# Shaping a nanobody against a FeoA family protein

The target is a FeoA family protein from Bacteroidota, and the binder is a 120-residue nanobody. All structures and outcomes here come from computer predictions, and none is measured.

Target sequence: MKLSQLNKGEQGIIKEFTDLEMSVKLMEMGCLPGEVIKVERIAPLGCPIAVSISGYQLSLRVQEASTIELI

Starting nanobody: QVQLVETGGGLVQAGGSLRLSCAASGNSISIYWMGWFRQAPGKQRELVAAITRGGRTVYADSVKGRFTISRDNTKGSVYLQMNSLKPEDTAVYYCAALRIEGGRPPRMYWGRGTQVTVSS

In silico complex, binder last:
Amino acid sequence: MKLSQLNKGEQGIIKEFTDLEMSVKLMEMGCLPGEVIKVERIAPLGCPIAVSISGYQLSLRVQEASTIELI
Amino acid sequence: QVQLVETGGGLVQAGGSLRLSCAASGNSISIYWMGWFRQAPGKQRELVAAITRGGRTVYADSVKGRFTISRDNTKGSVYLQMNSLKPEDTAVYYCAALRIEGGRPPRMYWGRGTQVTVSS
């Protein structure tokens, strides 16, 4: 299941990434395998997606979220 | 700056075991996340296993049940116990760590890699 498939209020544990170059960017933003990621808000047009990880928030584009596989 | 050094690679027969170790040096106290990646010839580098600072572990499906990741937070070290090895596990294995330090962007560090070769 990909992060981009979650609805507001849903969460998962980050498993892996489908794009190596994007994965380095995402990991340095705090999207780390093994961390819990929760969808806090989805903008009206479906992008960006606001998420929380380990007590802090960041915004992801749908393209970025679609590269994150969840357990 | 963090330097990562992998040890424990080598040649092993299928069904055998290896234990990889990775030691972080330099300013290792800020290491938040550690993991192992691998890259087989002609393939992209892929995540094998990861461990969070709090001890949660994640494994690639292809290694689940055979590999065990662990870490020593006081030493900044990470280990990969690889059991029931298969020829498909043949790859260069890379240690990776994410350092988080206040006032600086998080940064990913990579080791030089260690070769693991599993013969049939």

Residues are numbered sequentially along each chain, without an antibody numbering scheme.

In the starting design, binder Y32 and W33 of CDR1 rest against target L32, and W33 hydrogen-bonds to the backbone of target P33. In CDR2, T52, R56 and V58 gather around target G34. In CDR3, L98 and M108 meet the target helix at E28. From the framework, F37, R45 and L47 touch target M27, L20 and P33 respectively, while D61 forms a salt bridge with target K15.

Each candidate is built on and compared with the working design, the best one so far.

## 1. What does R56S do in CDR2?

Result: The substitution is computed to be unfavorable. The arginine lies against target I13 and G34 and hydrogen-bonds to the G34 backbone, whereas serine only grazes G34. It is probably too short to do either job.

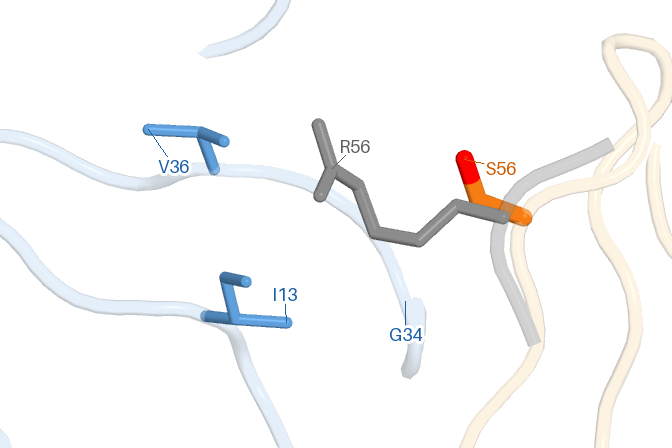
R56S near target I13, G34 and V36, with the old side chain gray, the new one orange and target residues blue. Here and below, any dashes link polar atoms that lie close in one sampled model; the description keeps to bonds found in a majority of the models.

## 2. How does R56P fare at the same position?

Result: This candidate is expected to be a much weaker binder, and it cannot be placed reliably on the target. Proline lacks arginine's reach and hydrogen-bond donors, and it may also distort CDR2.

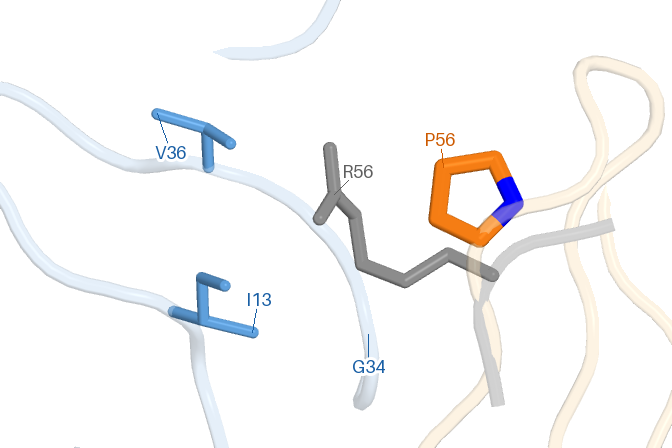
R56P beside target I13, G34 and V36.

## 3. What happens with R107K in CDR3?

Result: Predicted binding is essentially unchanged, and the substitution is not kept. Both side chains are positive and only brush target E28, so little seems to depend on the choice between them.

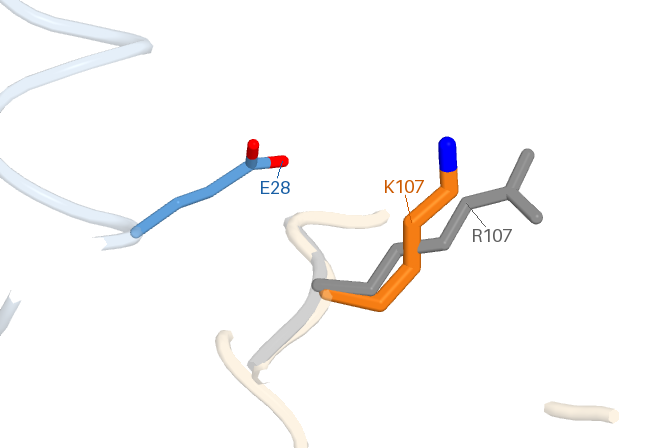
R107K with target E28.

## 4. What about R56L + L98E?

Result: The pair is computed to be highly unfavorable, with no dependable binding arrangement. Leucine cannot supply arginine's hydrogen bond to target G34. Glutamate puts a negative charge where binder L98 meets target L32 and the acidic E28. Either could be responsible.

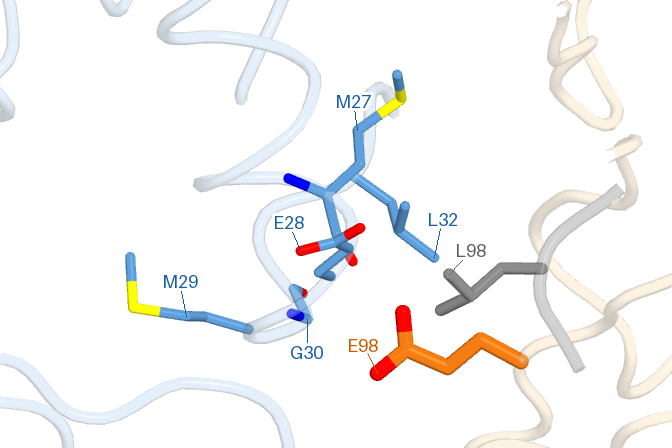
L98E beside target M27, E28 and L32.

## 5. How does Y32H + A50L + L98S compare?

Result: It is predicted to bind far worse, and its placement is uncertain. Binder Y32 and L98 both touch target L32, and their smaller, more polar replacements may cover it poorly. Leucine also adds bulk in CDR2, where A50 just reaches target P33. These effects cannot be separated.

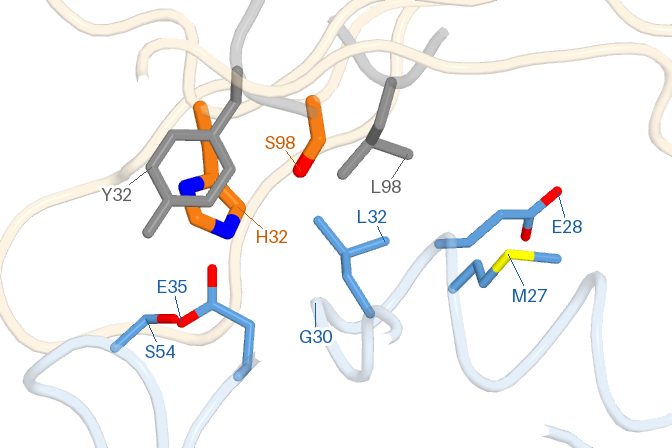
Y32H and L98S around target E28, L32 and E35.

## 6. What comes of Y32T + R56K + V58F?

Result: A much weaker binder is expected, with no trustworthy pose to inspect. Threonine removes the ring beside target L32, and phenylalanine may crowd target K15 and G34. Lysine keeps the charge of binder R56 but may not reproduce its hydrogen bond.

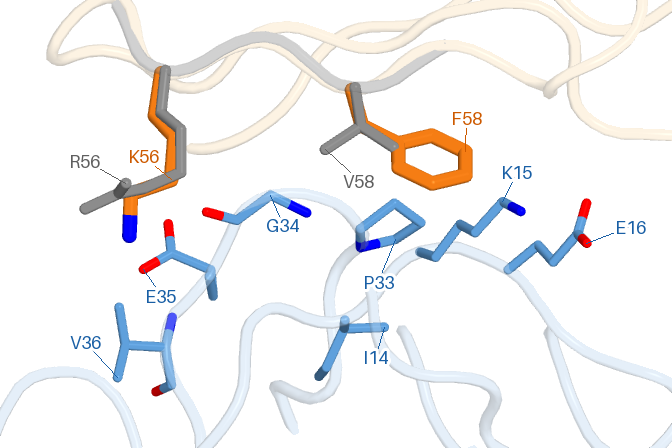
V58F and R56K near target K15, P33 and G34, with the variant laid onto the earlier design's pose.

## 7. What does V58E + Y59D do in CDR2?

Result: The computed effect is strongly unfavorable, and no convincing complex emerges. Both positions lie near target K15, which might seem to invite acids. However, binder D61 already pairs with that lysine, and losing V58's nonpolar contact may cost more than extra charge returns.

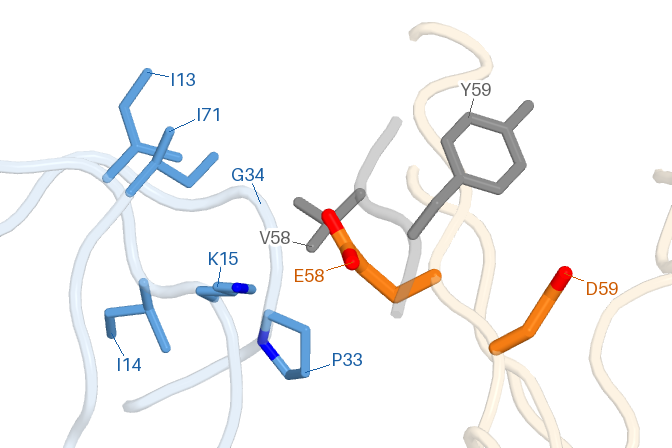
V58E and Y59D near target K15, P33 and G34.

## 8. How does Y32R + T52Q + P106D fare?

Result: This candidate is predicted to bind worse. Binder R32 gains a salt bridge to target E35, and Q52 hydrogen-bonds to the target G34 backbone. However, binder R56 loses its own bond to that backbone, the tyrosine contact with target L32 disappears, and D106 makes no lasting contact. The new polar links apparently fail to repay the losses.

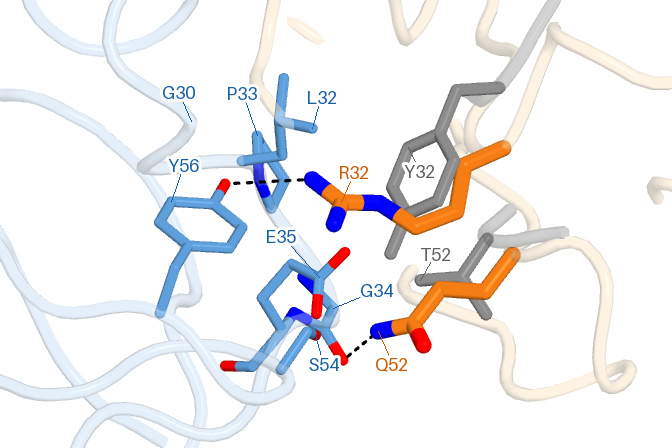
Y32R and T52Q near target L32, G34 and E35.

## 9. What follows from V58Y + L98R?

Result: The combination is expected to be a weaker binder. Binder R98 hydrogen-bonds to the backbone of target E28 and M29, and Y58 rests on target P33, but the pose shifts. Binder M108 loses its backbone hydrogen bond to target E28, and binder D61 trades its salt bridge for a place near the like-charged target E16. The larger side chains may fit only at the expense of existing contacts.

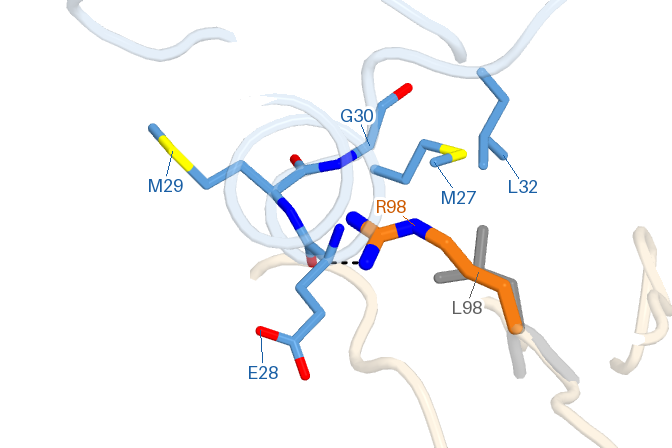
L98R near target E28, M29 and L32, with the old binder laid onto the new pose.

## 10. What about L98P + R107N in CDR3?

Result: Binding is predicted to be far worse, and the pose is unresolved. Proline removes the leucine that meets target E28 and L32 and may disrupt the base of the loop. Asparagine removes a positive charge near target E28, so blame cannot be assigned to just one.

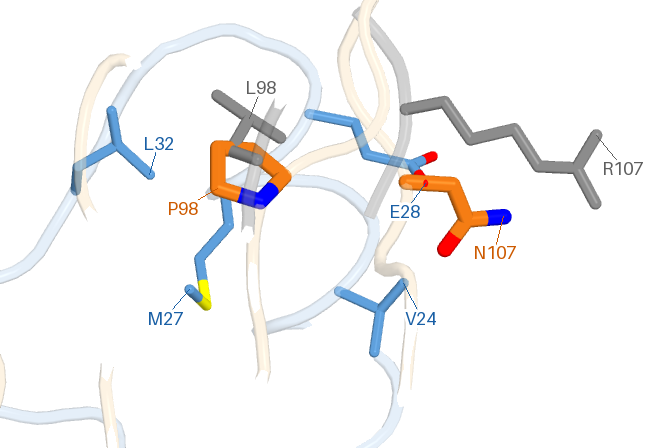
L98P and R107N near target M27, E28 and L32, with the variant laid onto the earlier design's pose.

## 11. What does P106K do in CDR3?

Result: The substitution is computed to be favorable and enters the working design. Like proline, lysine only skims target E28. Elsewhere, binder Q44 replaces R45 against target L20, and binder Y32 leaves target L32. Attraction to the acidic E28 may help, but the contacts do not clearly explain the gain.

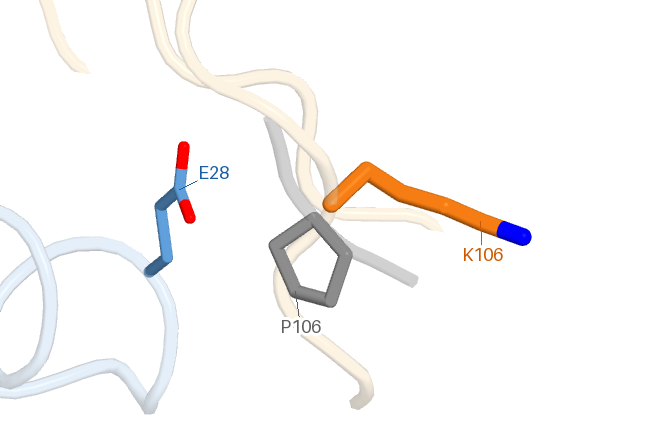
P106K with target E28.

## 12. How does I31D + I100L compare?

Result: The pair is computed to be about neutral and is set aside. Position 31 in CDR1 stays off the target with either residue. In CDR3, position 100 merely exchanges a glancing contact with target L32 for one with target S54.

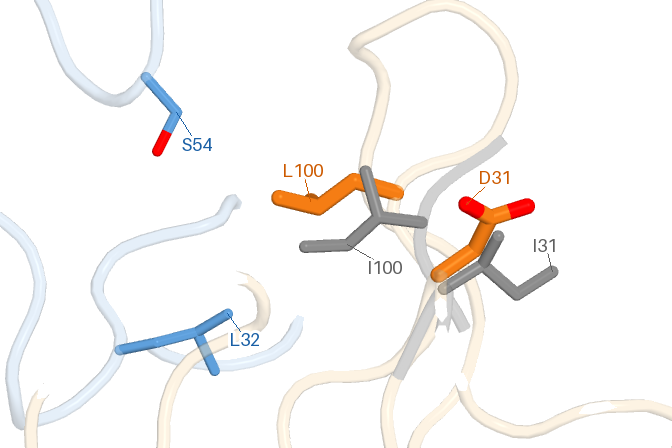
I100L and I31D, with target L32 and S54.

## 13. What happens with I100R + R104P in CDR3?

Result: This candidate is predicted to bind worse. Binder R100 loses isoleucine's light touch on target L32, while P104 only grazes target M29. A charged side chain may suit the nonpolar L32 poorly, though proline could also be altering the loop.

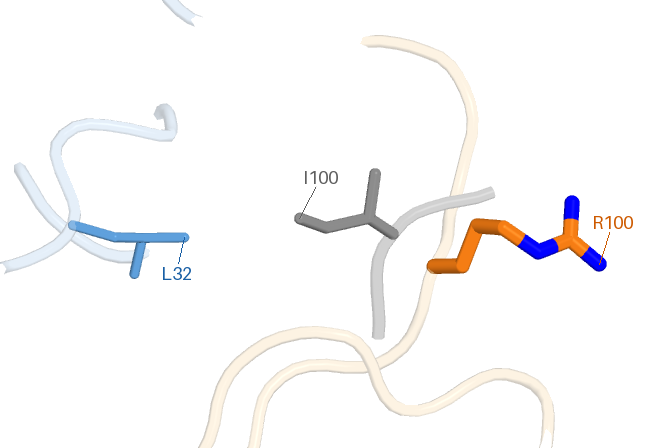
I100R with target L32.

## 14. What comes of T52V + R107T?

Result: A weaker binder is expected. Binder V52 keeps threonine's contacts with target G34 and E35, and T107 still brushes target E28. Binder Y32 even gains a hydrogen bond to target E35. The contacts leave the decline unexplained, although the lost hydroxyl at 52 or charge at 107 might matter.

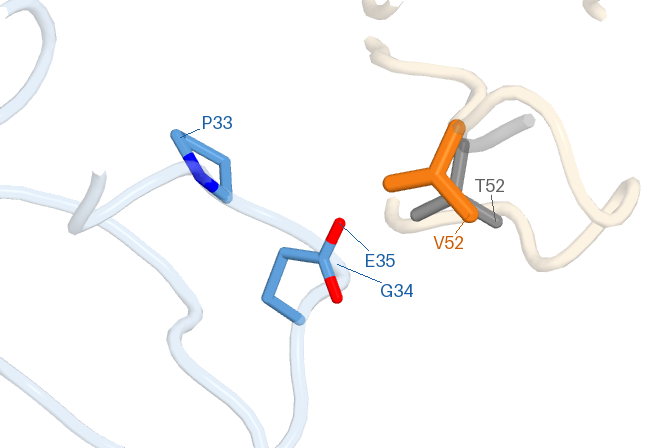
T52V beside target P33, G34 and E35.

## 15. How does L98M + I100L + G102A fare in CDR3?

Result: It is predicted to bind better and becomes the working design. Binder M98 keeps leucine's contacts and also reaches target M27. L100 now settles against target G30, L32 and E35, while binder A102 and K106 meet target Y56.

The loop appears to cover more nonpolar surface. I100L brought no gain alongside I31D, so its fit may depend on its neighbors, and no single substitution can take the credit.

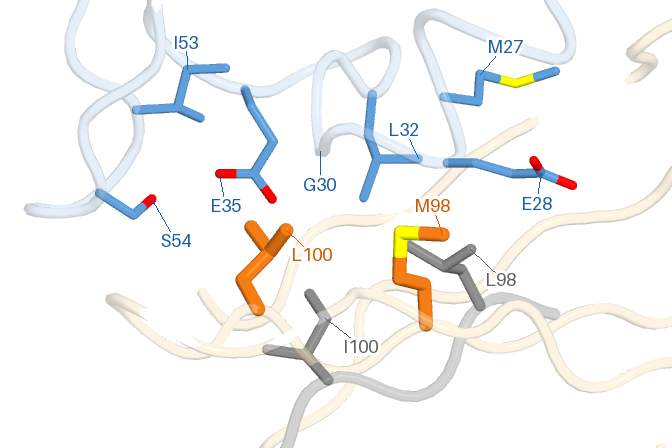
L98M and I100L near target M27, G30, L32 and E35.

## 16. What does P105E + K106P do in CDR3?

Result: The pair is computed to be highly favorable, and both substitutions are carried forward. The restored proline at 106 lies against target M29 and Y56, whereas lysine met target E28 and Y56. Binder E105 only brushes target Y56.

In the framework, Q44, E46 and L47 gain contacts with target E21, L20 and M27 respectively, although D61 loses its salt bridge and M98 leaves target M27. Moving the proline along by one position may reshape the loop and reseat the nanobody. Since lysine was preferred at 106 earlier, the best residue there seems to depend on context.

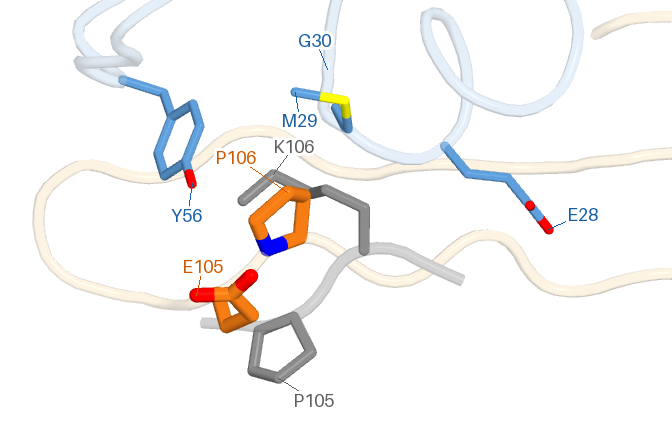
K106P and P105E near target E28, M29 and Y56.

## 17. What about P106V?

Result: Valine is predicted to bind worse than proline here. It keeps the contact with target Y56 but loses M29. Binder L100 also leaves target S54, and binder W110 leaves target V24. Both residues are small and nonpolar, so proline's ring and backbone constraint probably matter in this version of the loop.

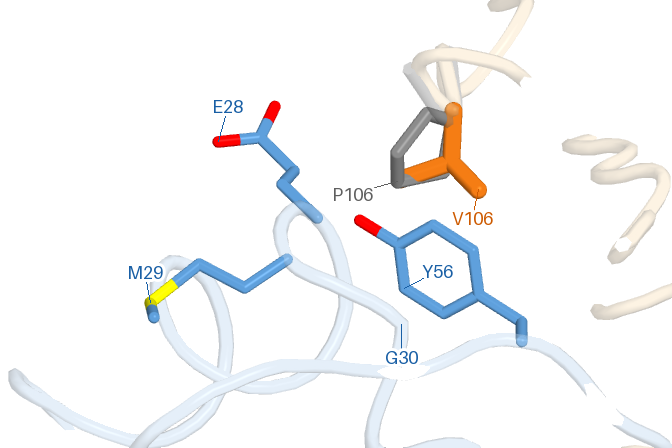
P106V near target M29, G30 and Y56.

## Which design comes out best?

Candidate 16 is the best overall and is expected to be a much stronger binder than the start, with a confidently modelled interface. Its net changes are L98M + I100L + G102A + P105E, all in CDR3.

Final nanobody: QVQLVETGGGLVQAGGSLRLSCAASGNSISIYWMGWFRQAPGKQRELVAAITRGGRTVYADSVKGRFTISRDNTKGSVYLQMNSLKPEDTAVYYCAAMRLEAGREPRMYWGRGTQVTVSS

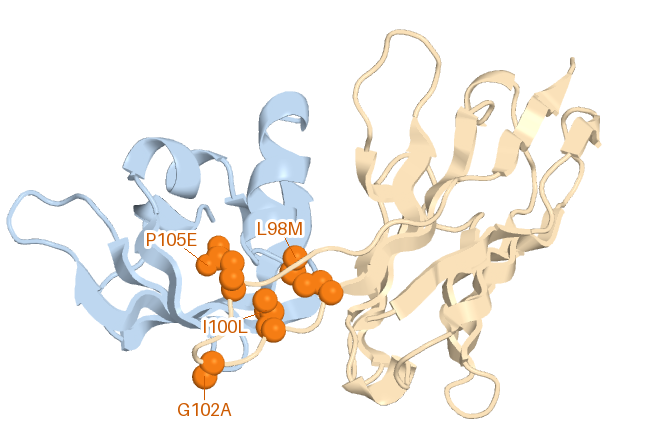
The whole final complex, with the target pale blue, the binder pale orange and side chains that differ from the start as orange spheres.

## What does this target want from a binder?

The predictions favor hydrogen bonds to the target's exposed backbone, surrounded by close nonpolar contact. Binder W33 and R56 supply those bonds at target P33 and G34, with T52 and the compact V58 alongside. Arginine at 56 has the most direct support, since every candidate replacing it is predicted to bind worse.

In CDR3, the predictions favor nonpolar side chains: M98 and L100 around target L32, M108 against target M27 and E28, and P106, paired with E105, against target M29 and Y56. The framework completes the interface along the target helix, where F37 and L47 meet M27, Q44 and E46 meet L20, and W110 touches V24 and hydrogen-bonds to E28.

They disfavor short or rigid residues at binder position 56 and valine at 106 in the final loop. Charged or polar residues at 98, proline at 98, arginine at 100 and bulky or acidic residues at 58 also fare poorly, though each is tested only in combination. An added salt bridge or hydrogen bond is no guarantee of better predicted binding, especially when it displaces established contacts.